# Side-chain preferences of a nanobody modelled against a molybdopterin synthase subunit

The target is the sulfur carrier subunit of molybdopterin synthase from Planctomycetaceae. The site considered here comprises an exposed β-strand, a neighbouring helix and the loops around them.

Target sequence: MNNTSTITIRLFATLREIVGQDQLTFLWHDGLTIAELKQTLLQTYPELEPQFKAIMMARNCSYCKEAQVLQPDDEIAFIPPVSGG

Starting binder, a nanobody of 125 residues: DVQLVESGGGLVNPGGSLRLSCAASGRNSGYFIAGWFRQAPGKEREFVVAITSDGGTEDAVSLEGRFTISRDNAKNTVYLQINSLRPEDTAVYYCASDPLNTDLPPSSPRRYVYWGQGTLVTVSS

Predicted structure:
Amino acid sequence: MNNTSTITIRLFATLREIVGQDQLTFLWHDGLTIAELKQTLLQTYPELEPQFKAIMMARNCSYCKEAQVLQPDDEIAFIPPVSGG
Amino acid sequence: DVQLVESGGGLVNPGGSLRLSCAASGRNSGYFIAGWFRQAPGKEREFVVAITSDGGTEDAVSLEGRFTISRDNAKNTVYLQINSLRPEDTAVYYCASDPLNTDLPPSSPRRYVYWGQGTLVTVSS
């Protein structure tokens, strides 16, 4: 109910520009996956959809897939492909 | 996965009071923010009041404090107390919530990812 466990979401490059923040916090619940984080972000920021087609995801600095189940205090990075720079 | 269900709407006389309830269920029912919006016939959805997880509140200045939000964490329920009801308060009232902590303002519908289906309040003349 008053769930104080959280996930940290780090946003880079174009994602950070679209959202206007480089970090977001999401309330954790048992069974939470990266796919759910992506869907929730898309509801708030539909402009992210094209970026998510080629997105790389990392959990605690290790690359992972959408089905990754998350634990409290995990740090999830969404890393778009960037050319040049 | 989260369901928000409003209740307590109905027909009331001007000057009366009403308490609406918003019960949340599902795995992802926690929130950083919860709030109430309303939509009168032919009008845009309008912000009423919000409460943050730390207990802070923000209300629409135009409503002059007649609308008070509160919560009962044991019941996973958020309430809207409406006092001094006027015919112009006739609307469908929606509760909303969000487990994502953004810097979008509480008055923006974009701030909220989960929405109830609404409960109708009719203030008779």

Residues are numbered sequentially along each chain, without an antibody numbering scheme. All structures and outcomes are computed predictions, and none has been tested by experiment.

In the starting design, the binder's third complementarity-determining loop (CDR3) pairs with the target strand through backbone hydrogen bonds, from binder P99 to target L27 and from binder N101 to target T25. CDR3 also reaches the helix, while CDR1 lies against the strand and target H29. Each mutant is made from the best design so far and compared with it.

## 1. N101L and T102G

The sequence containing the CDR3 edits N101L and T102G is predicted to bind the target far more loosely. Binder N101 originally rests on target T25 and pairs with its backbone, while binder T102 grazes target Q21, L24 and Y45. The mutant cannot be placed reliably on the target. Glycine may make the paired segment too flexible, but the two edits are not separated, and neither is kept.

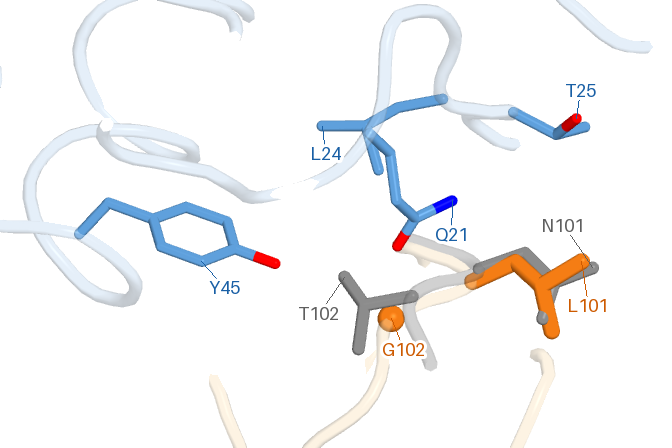
N101L and T102G beside target Q21, L24, T25 and Y45, with old side chains in gray, new ones in orange and target residues in blue. The close-ups each come from a single predicted structure, whose polar contacts are dashed; the text counts only contacts that most of the models share.

## 2. T102D

With T102D present, the binder's hold on the target is expected to loosen greatly. Threonine only brushes target Q21, L24 and Y45, yet aspartate leaves no dependable bound arrangement. A negative charge may be costly beside leucine and tyrosine, where it would be partly shielded from water. The starting design stands.

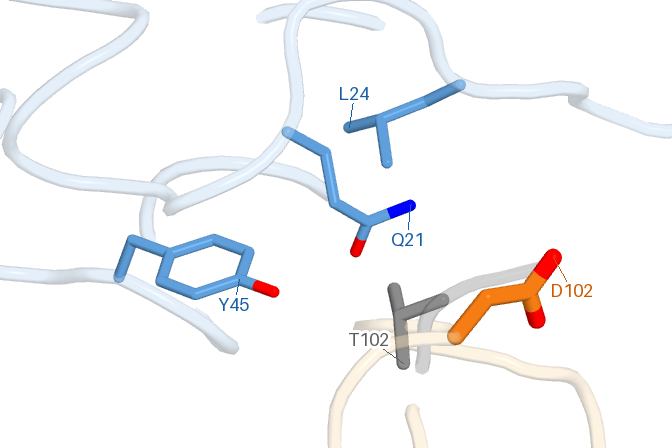
T102D, laid onto the earlier pose, beside target Q21, L24 and Y45.

## 3. R27K

Swapped into the best design so far, R27K in CDR1 scarcely alters predicted binding. Arginine lies against target H29 and forms a salt bridge with target E36, whereas lysine merely skims target D30. Those arginine contacts therefore seem to contribute little, as is common for exposed salt bridges. The edit is not retained.

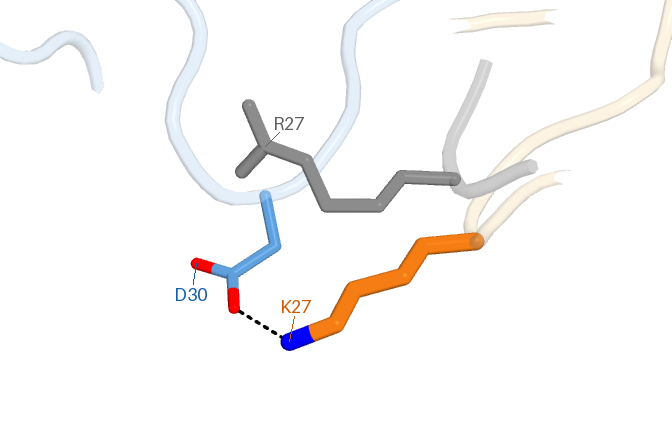
R27K near target D30, with the old binder laid onto the new pose.

## 4. L100F and D103N

The mutant carrying L100F and D103N in CDR3 is modelled to bind less tightly than the best design so far. Binder L100 sits between strand and helix, against target L24, F26 and L41. Phenylalanine keeps the latter two and trades target L24 for I9 and T40, while binder T102 settles against target L24. Binder N103 preserves the aspartate's packing and backbone hydrogen bond with target Q21. The larger ring may fit this hydrophobic patch less well, although the lost charge could also matter. Both edits are dropped.

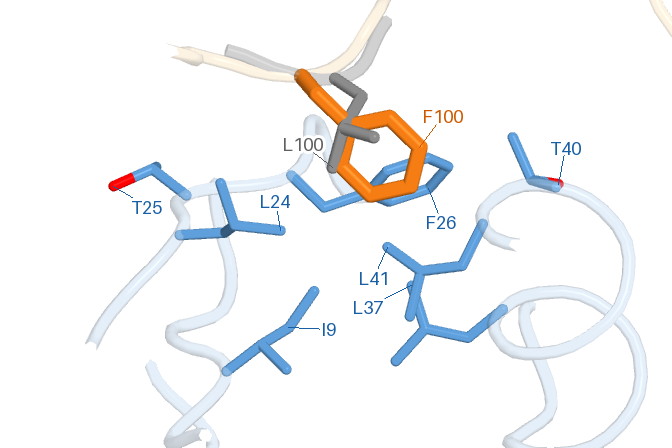
L100F among target I9, L24, F26, T40 and L41.

## 5. F32R

The sequence containing F32R in CDR1 is predicted to bind more loosely. Phenylalanine covers target T25, F26 and L27, of which arginine retains only L27. Binder P99 gains contact with target T40, but binder R27 leaves target H29 and binder L100 leaves target L24. A flexible, charged chain probably covers the strand less well than a flat ring, and phenylalanine stays.

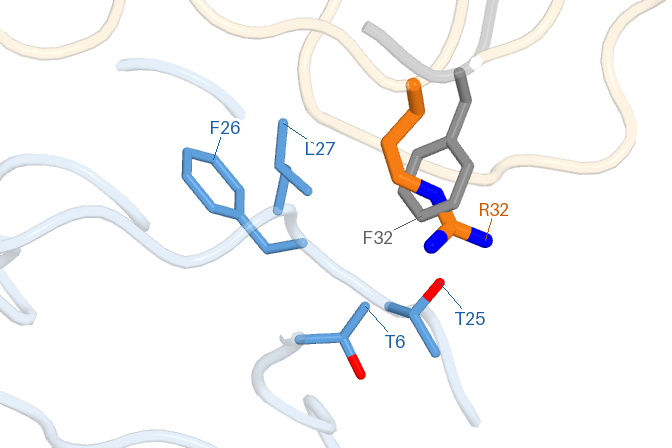
F32R beside target T6, T25, F26 and L27.

## 6. T102N

With T102N present in CDR3, the binder's hold is expected to tighten. Where threonine made only glancing contacts, asparagine forms a hydrogen bond with target Y45. Its amide plausibly suits the tyrosine hydroxyl without bringing the charge of aspartate. The salt bridge from binder R27 to target E36 disappears, again suggesting that it is dispensable. This mutant becomes the best design so far.

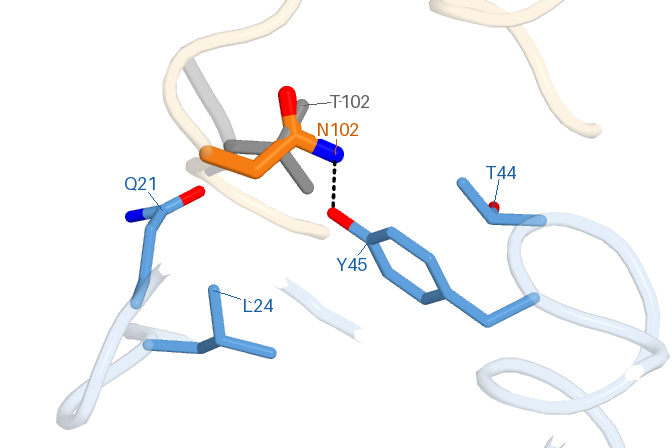
T102N beside target Q21, L24, T44 and Y45.

## 7. N28H and G55R

Swapped in together, N28H in CDR1 and G55R in CDR2 boost predicted binding. Binder N28 already rests against target H29, and histidine adds a hydrogen bond to that contact. Neither glycine nor arginine at binder position 55 touches the target consistently. The new bond is the visible difference, but this mutant cannot show which edit is responsible. Both are carried forward.

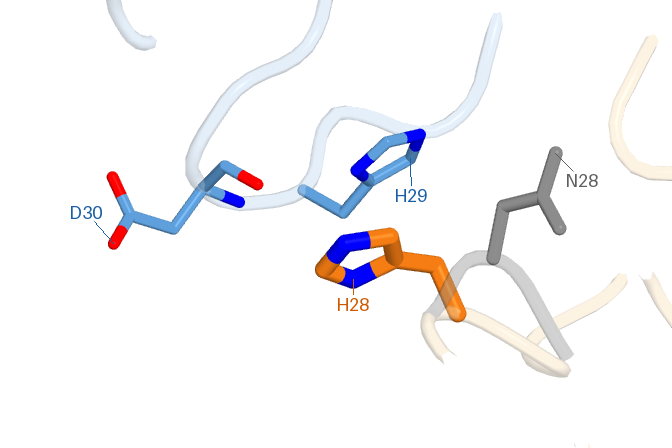
N28H beside target H29 and D30.

## 8. S53I

Taken alone, S53I in CDR2 gives a mutant modelled to bind more tightly than the best design so far. Serine lies against target M1, whereas isoleucine has no lasting target contact, and the hydrogen bond from binder H28 to target H29 is also lost. The contacts do not explain the gain. S53I is kept alongside T102N, N28H and G55R.

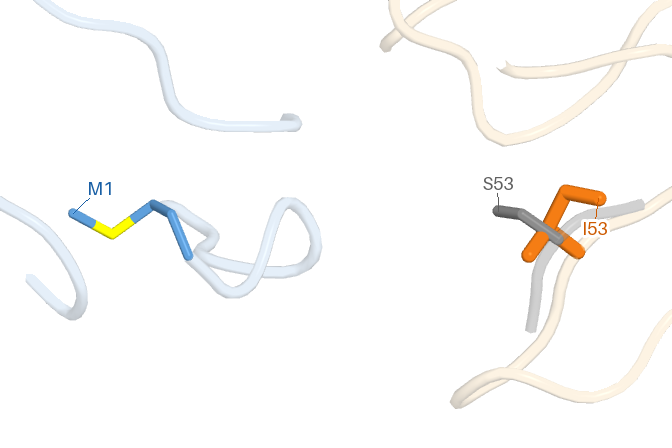
S53I near target M1.

## 9. T52V and N102D

The sequence containing T52V in CDR2 and N102D in CDR3 is predicted to bind far more loosely. Binder position 52 has no persistent target contact with either side chain. Binder D102 loses the hydrogen bond to target Y45 and only grazes that residue, Q21 and L24. The binder shifts, and its N101 no longer packs against target T25. Given the result of T102D, aspartate is the likelier cause. Neither edit is kept.

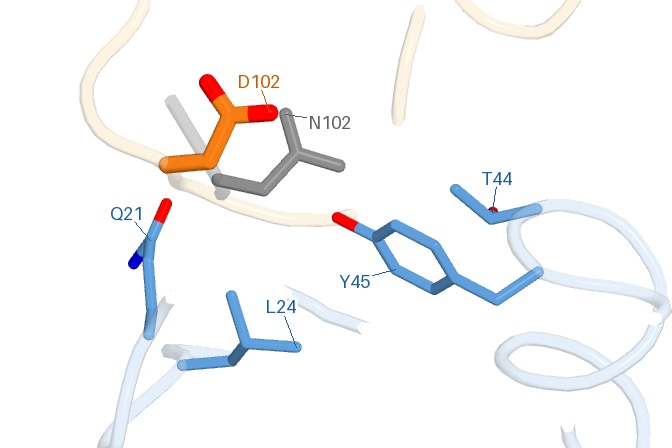
N102D beside target Q21, L24, T44 and Y45.

## 10. L104R

With L104R present in CDR3, the binder's hold is expected to loosen greatly. Leucine rests on target Y45. Arginine keeps that contact and adds a hydrogen bond to the backbone of target T44, a residue that binder L100 now also touches. However, binder R110 loses its own bond to that backbone. The new arginine may simply displace an existing partner while giving the tyrosine a less hydrophobic neighbour. Leucine is retained.

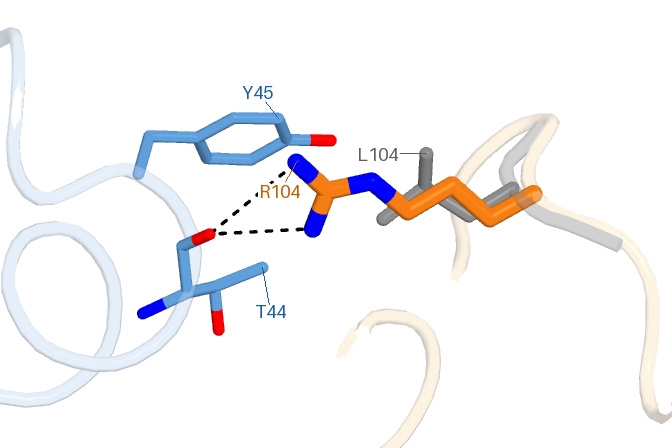
L104R beside target T44 and Y45.

## 11. N102D

Swapped into the best design so far by itself, N102D severely impairs predicted binding. The hydrogen bond to target Y45 vanishes, and the binder moves until the aspartate skims target P81, V82 and S83. Binder H28, F32 and L100 lose their packing against target H29, F26 and L24, respectively. This edit is thus sufficient for a large loss without T52V. Since the two side chains are nearly alike in shape, the charge or the missing hydrogen-bond donor is probably responsible. Asparagine stays.

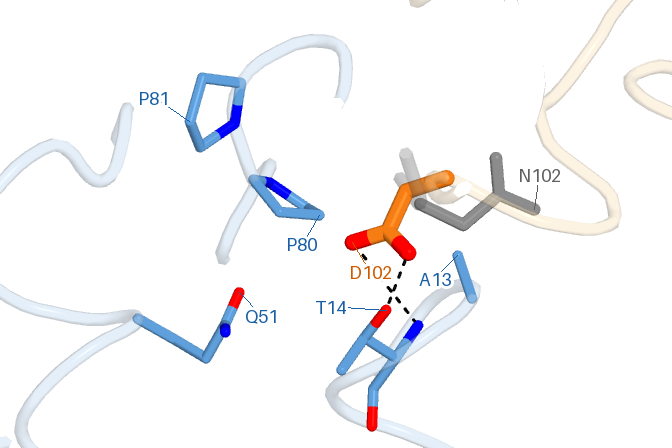
N102D with target A13, T14, Q51, P80 and P81, the old binder being laid onto the new pose.

## 12. D54K and G56Y

The mutant carrying D54K and G56Y in CDR2 is modelled to bind less tightly than the best design so far. One edit reverses a charge and the other adds a bulky ring, but neither position engages the target steadily before or after. The contacts offer no explanation, and the pair is discarded.

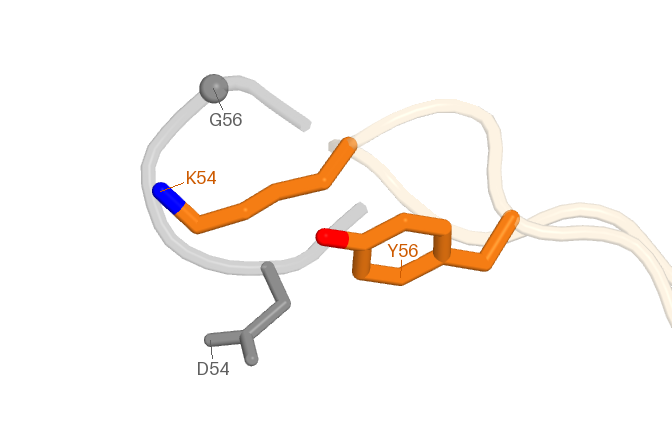
D54K and G56Y, with the old binder laid onto the new pose and no target residue close enough to draw.

## 13. G56Y

The sequence containing G56Y without D54K is predicted to bind more loosely. Tyrosine again finds no stable partner on the target, so its effect appears indirect. Glycine permits backbone angles that other residues disfavour, and CDR2 may need that freedom. Glycine is retained, and the effect of D54K alone remains unknown.

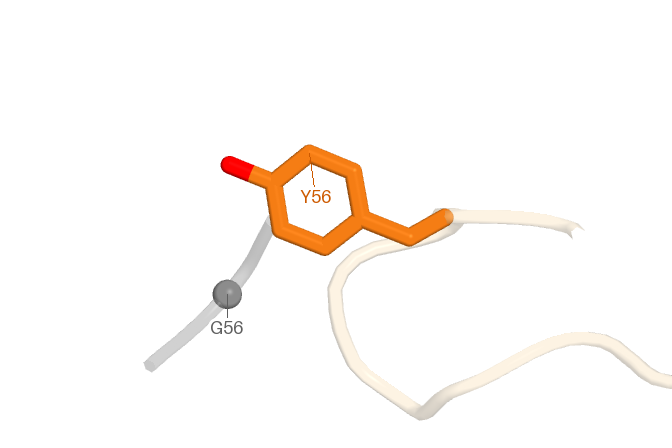
G56Y, with the old binder laid onto the new pose and no target residue within drawing range.

## 14. V113T

With V113T present in CDR3, the binder's hold is expected to loosen sharply. Valine sits against T40 and Q43 of the target helix, whereas threonine only brushes these residues and target T44. The edit replaces a methyl group with a hydroxyl at almost constant size, which suggests that this part of the helix needs a nonpolar partner. Valine stays.

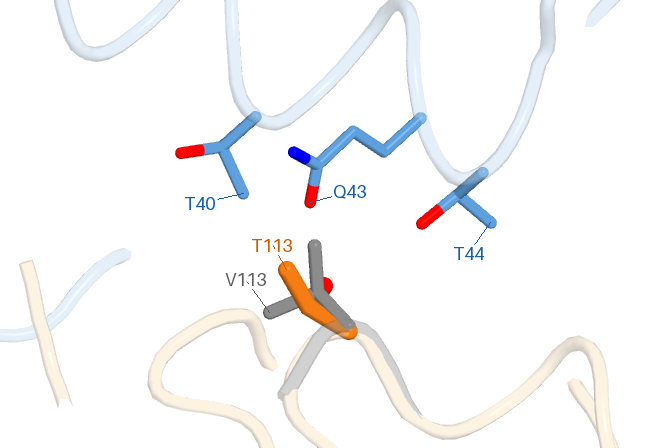
V113T beside target T40, Q43 and T44.

## 15. H28N

Swapped into the best design so far, the CDR1 reversion H28N leaves predicted binding about the same. Both side chains rest on target H29, but histidine hydrogen-bonds to the backbone of target D30 and asparagine to target E36. One polar contact apparently substitutes for the other. This hints that G55R contributed to the gain in mutant 7, although it is not tested alone and S53I has since been added. Histidine is retained.

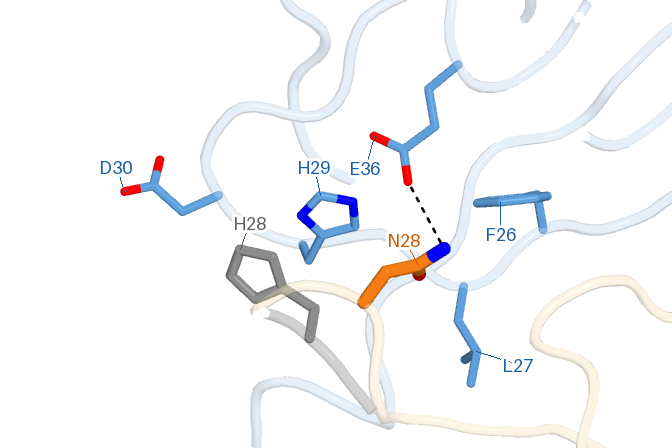
H28N among target F26, L27, H29, D30 and E36.

## 16. Y31L and F32Y

The mutant carrying Y31L and F32Y in CDR1 is modelled to bind far less tightly than the best design so far. Binder position 31 just grazes target L27 in either form. At binder position 32, tyrosine keeps contact with target T25 and L27 but loses F26, which arginine also lost. The added hydroxyl may unseat the ring, though Y31L could equally disturb the loop. Neither edit is kept.

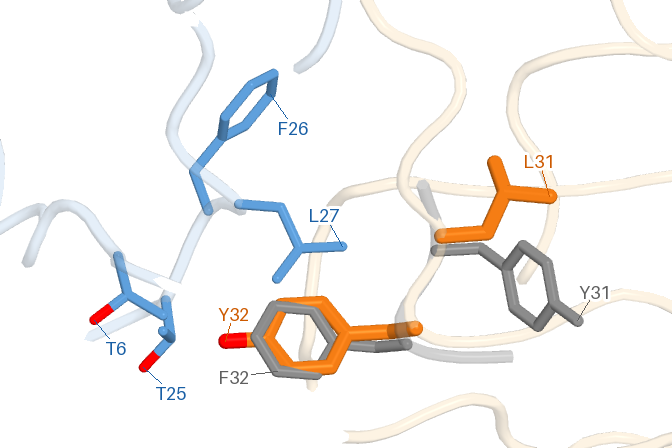
Y31L and F32Y beside target T6, T25, F26 and L27.

## 17. S108D

The sequence containing S108D in CDR3 is predicted to bind with essentially unchanged tightness. Neither side chain makes sustained contact with the target, and a regained hydrogen bond from binder H28 to target H29 brings no evident benefit. Aspartate seems tolerable here, away from the contact surface, but the edit is not adopted.

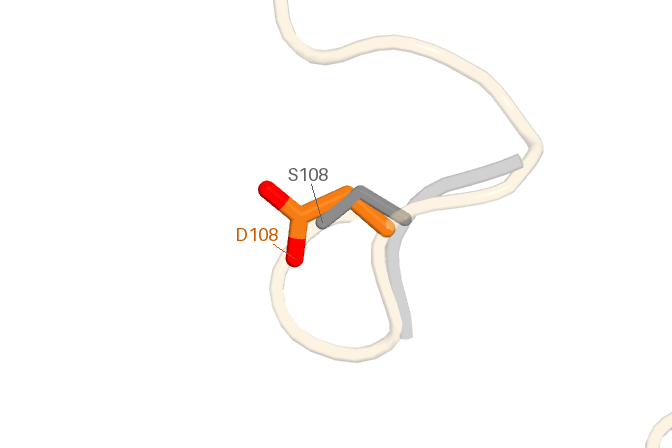
S108D, with no target residue near enough to draw.

## The final design and what the target favours

The best design overall is mutant 8, which carries N28H, S53I, G55R and T102N. It is predicted to bind far better than the starting design, and its interface is modelled with confidence.

Final sequence: DVQLVESGGGLVNPGGSLRLSCAASGRHSGYFIAGWFRQAPGKEREFVVAITIDRGTEDAVSLEGRFTISRDNAKNTVYLQINSLRPEDTAVYYCASDPLNNDLPPSSPRRYVYWGQGTLVTVSS

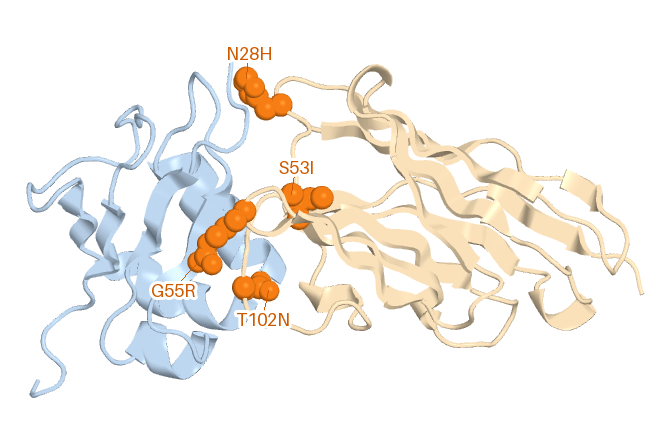
The whole final complex, with the target in pale blue, the binder in pale orange and side chains that differ from the start as orange spheres.

The predictions favour a binder whose CDR3 pairs with the target strand through the backbones of P99 and N101, with nonpolar side chains around that pairing. Binder F32 covers target T25 to L27, binder L100 fits against target L24, F26 and L41, binder L104 rests on target Y45, and binder V113 meets target T40 and Q43. At binder position 102, the preferred residue among those tried is asparagine, a neutral amide that hydrogen-bonds to target Y45. Binder D103 adds a backbone hydrogen bond with target Q21, and binder R110 engages the backbone of target T44 and the charge of target E47, although neither is varied alone.

Binder positions 27, 28 and 108 tolerate the polar substitutions tried. In CDR2, the predictions favour isoleucine at 53, glycine at 56 and possibly arginine at 55, for reasons the contacts do not reveal. They argue most strongly against aspartate at 102, arginine at 104 and threonine at 113, and also against arginine at 32 and tyrosine at 56. The edits L100F and F32Y warrant caution, although each is seen only alongside a second edit.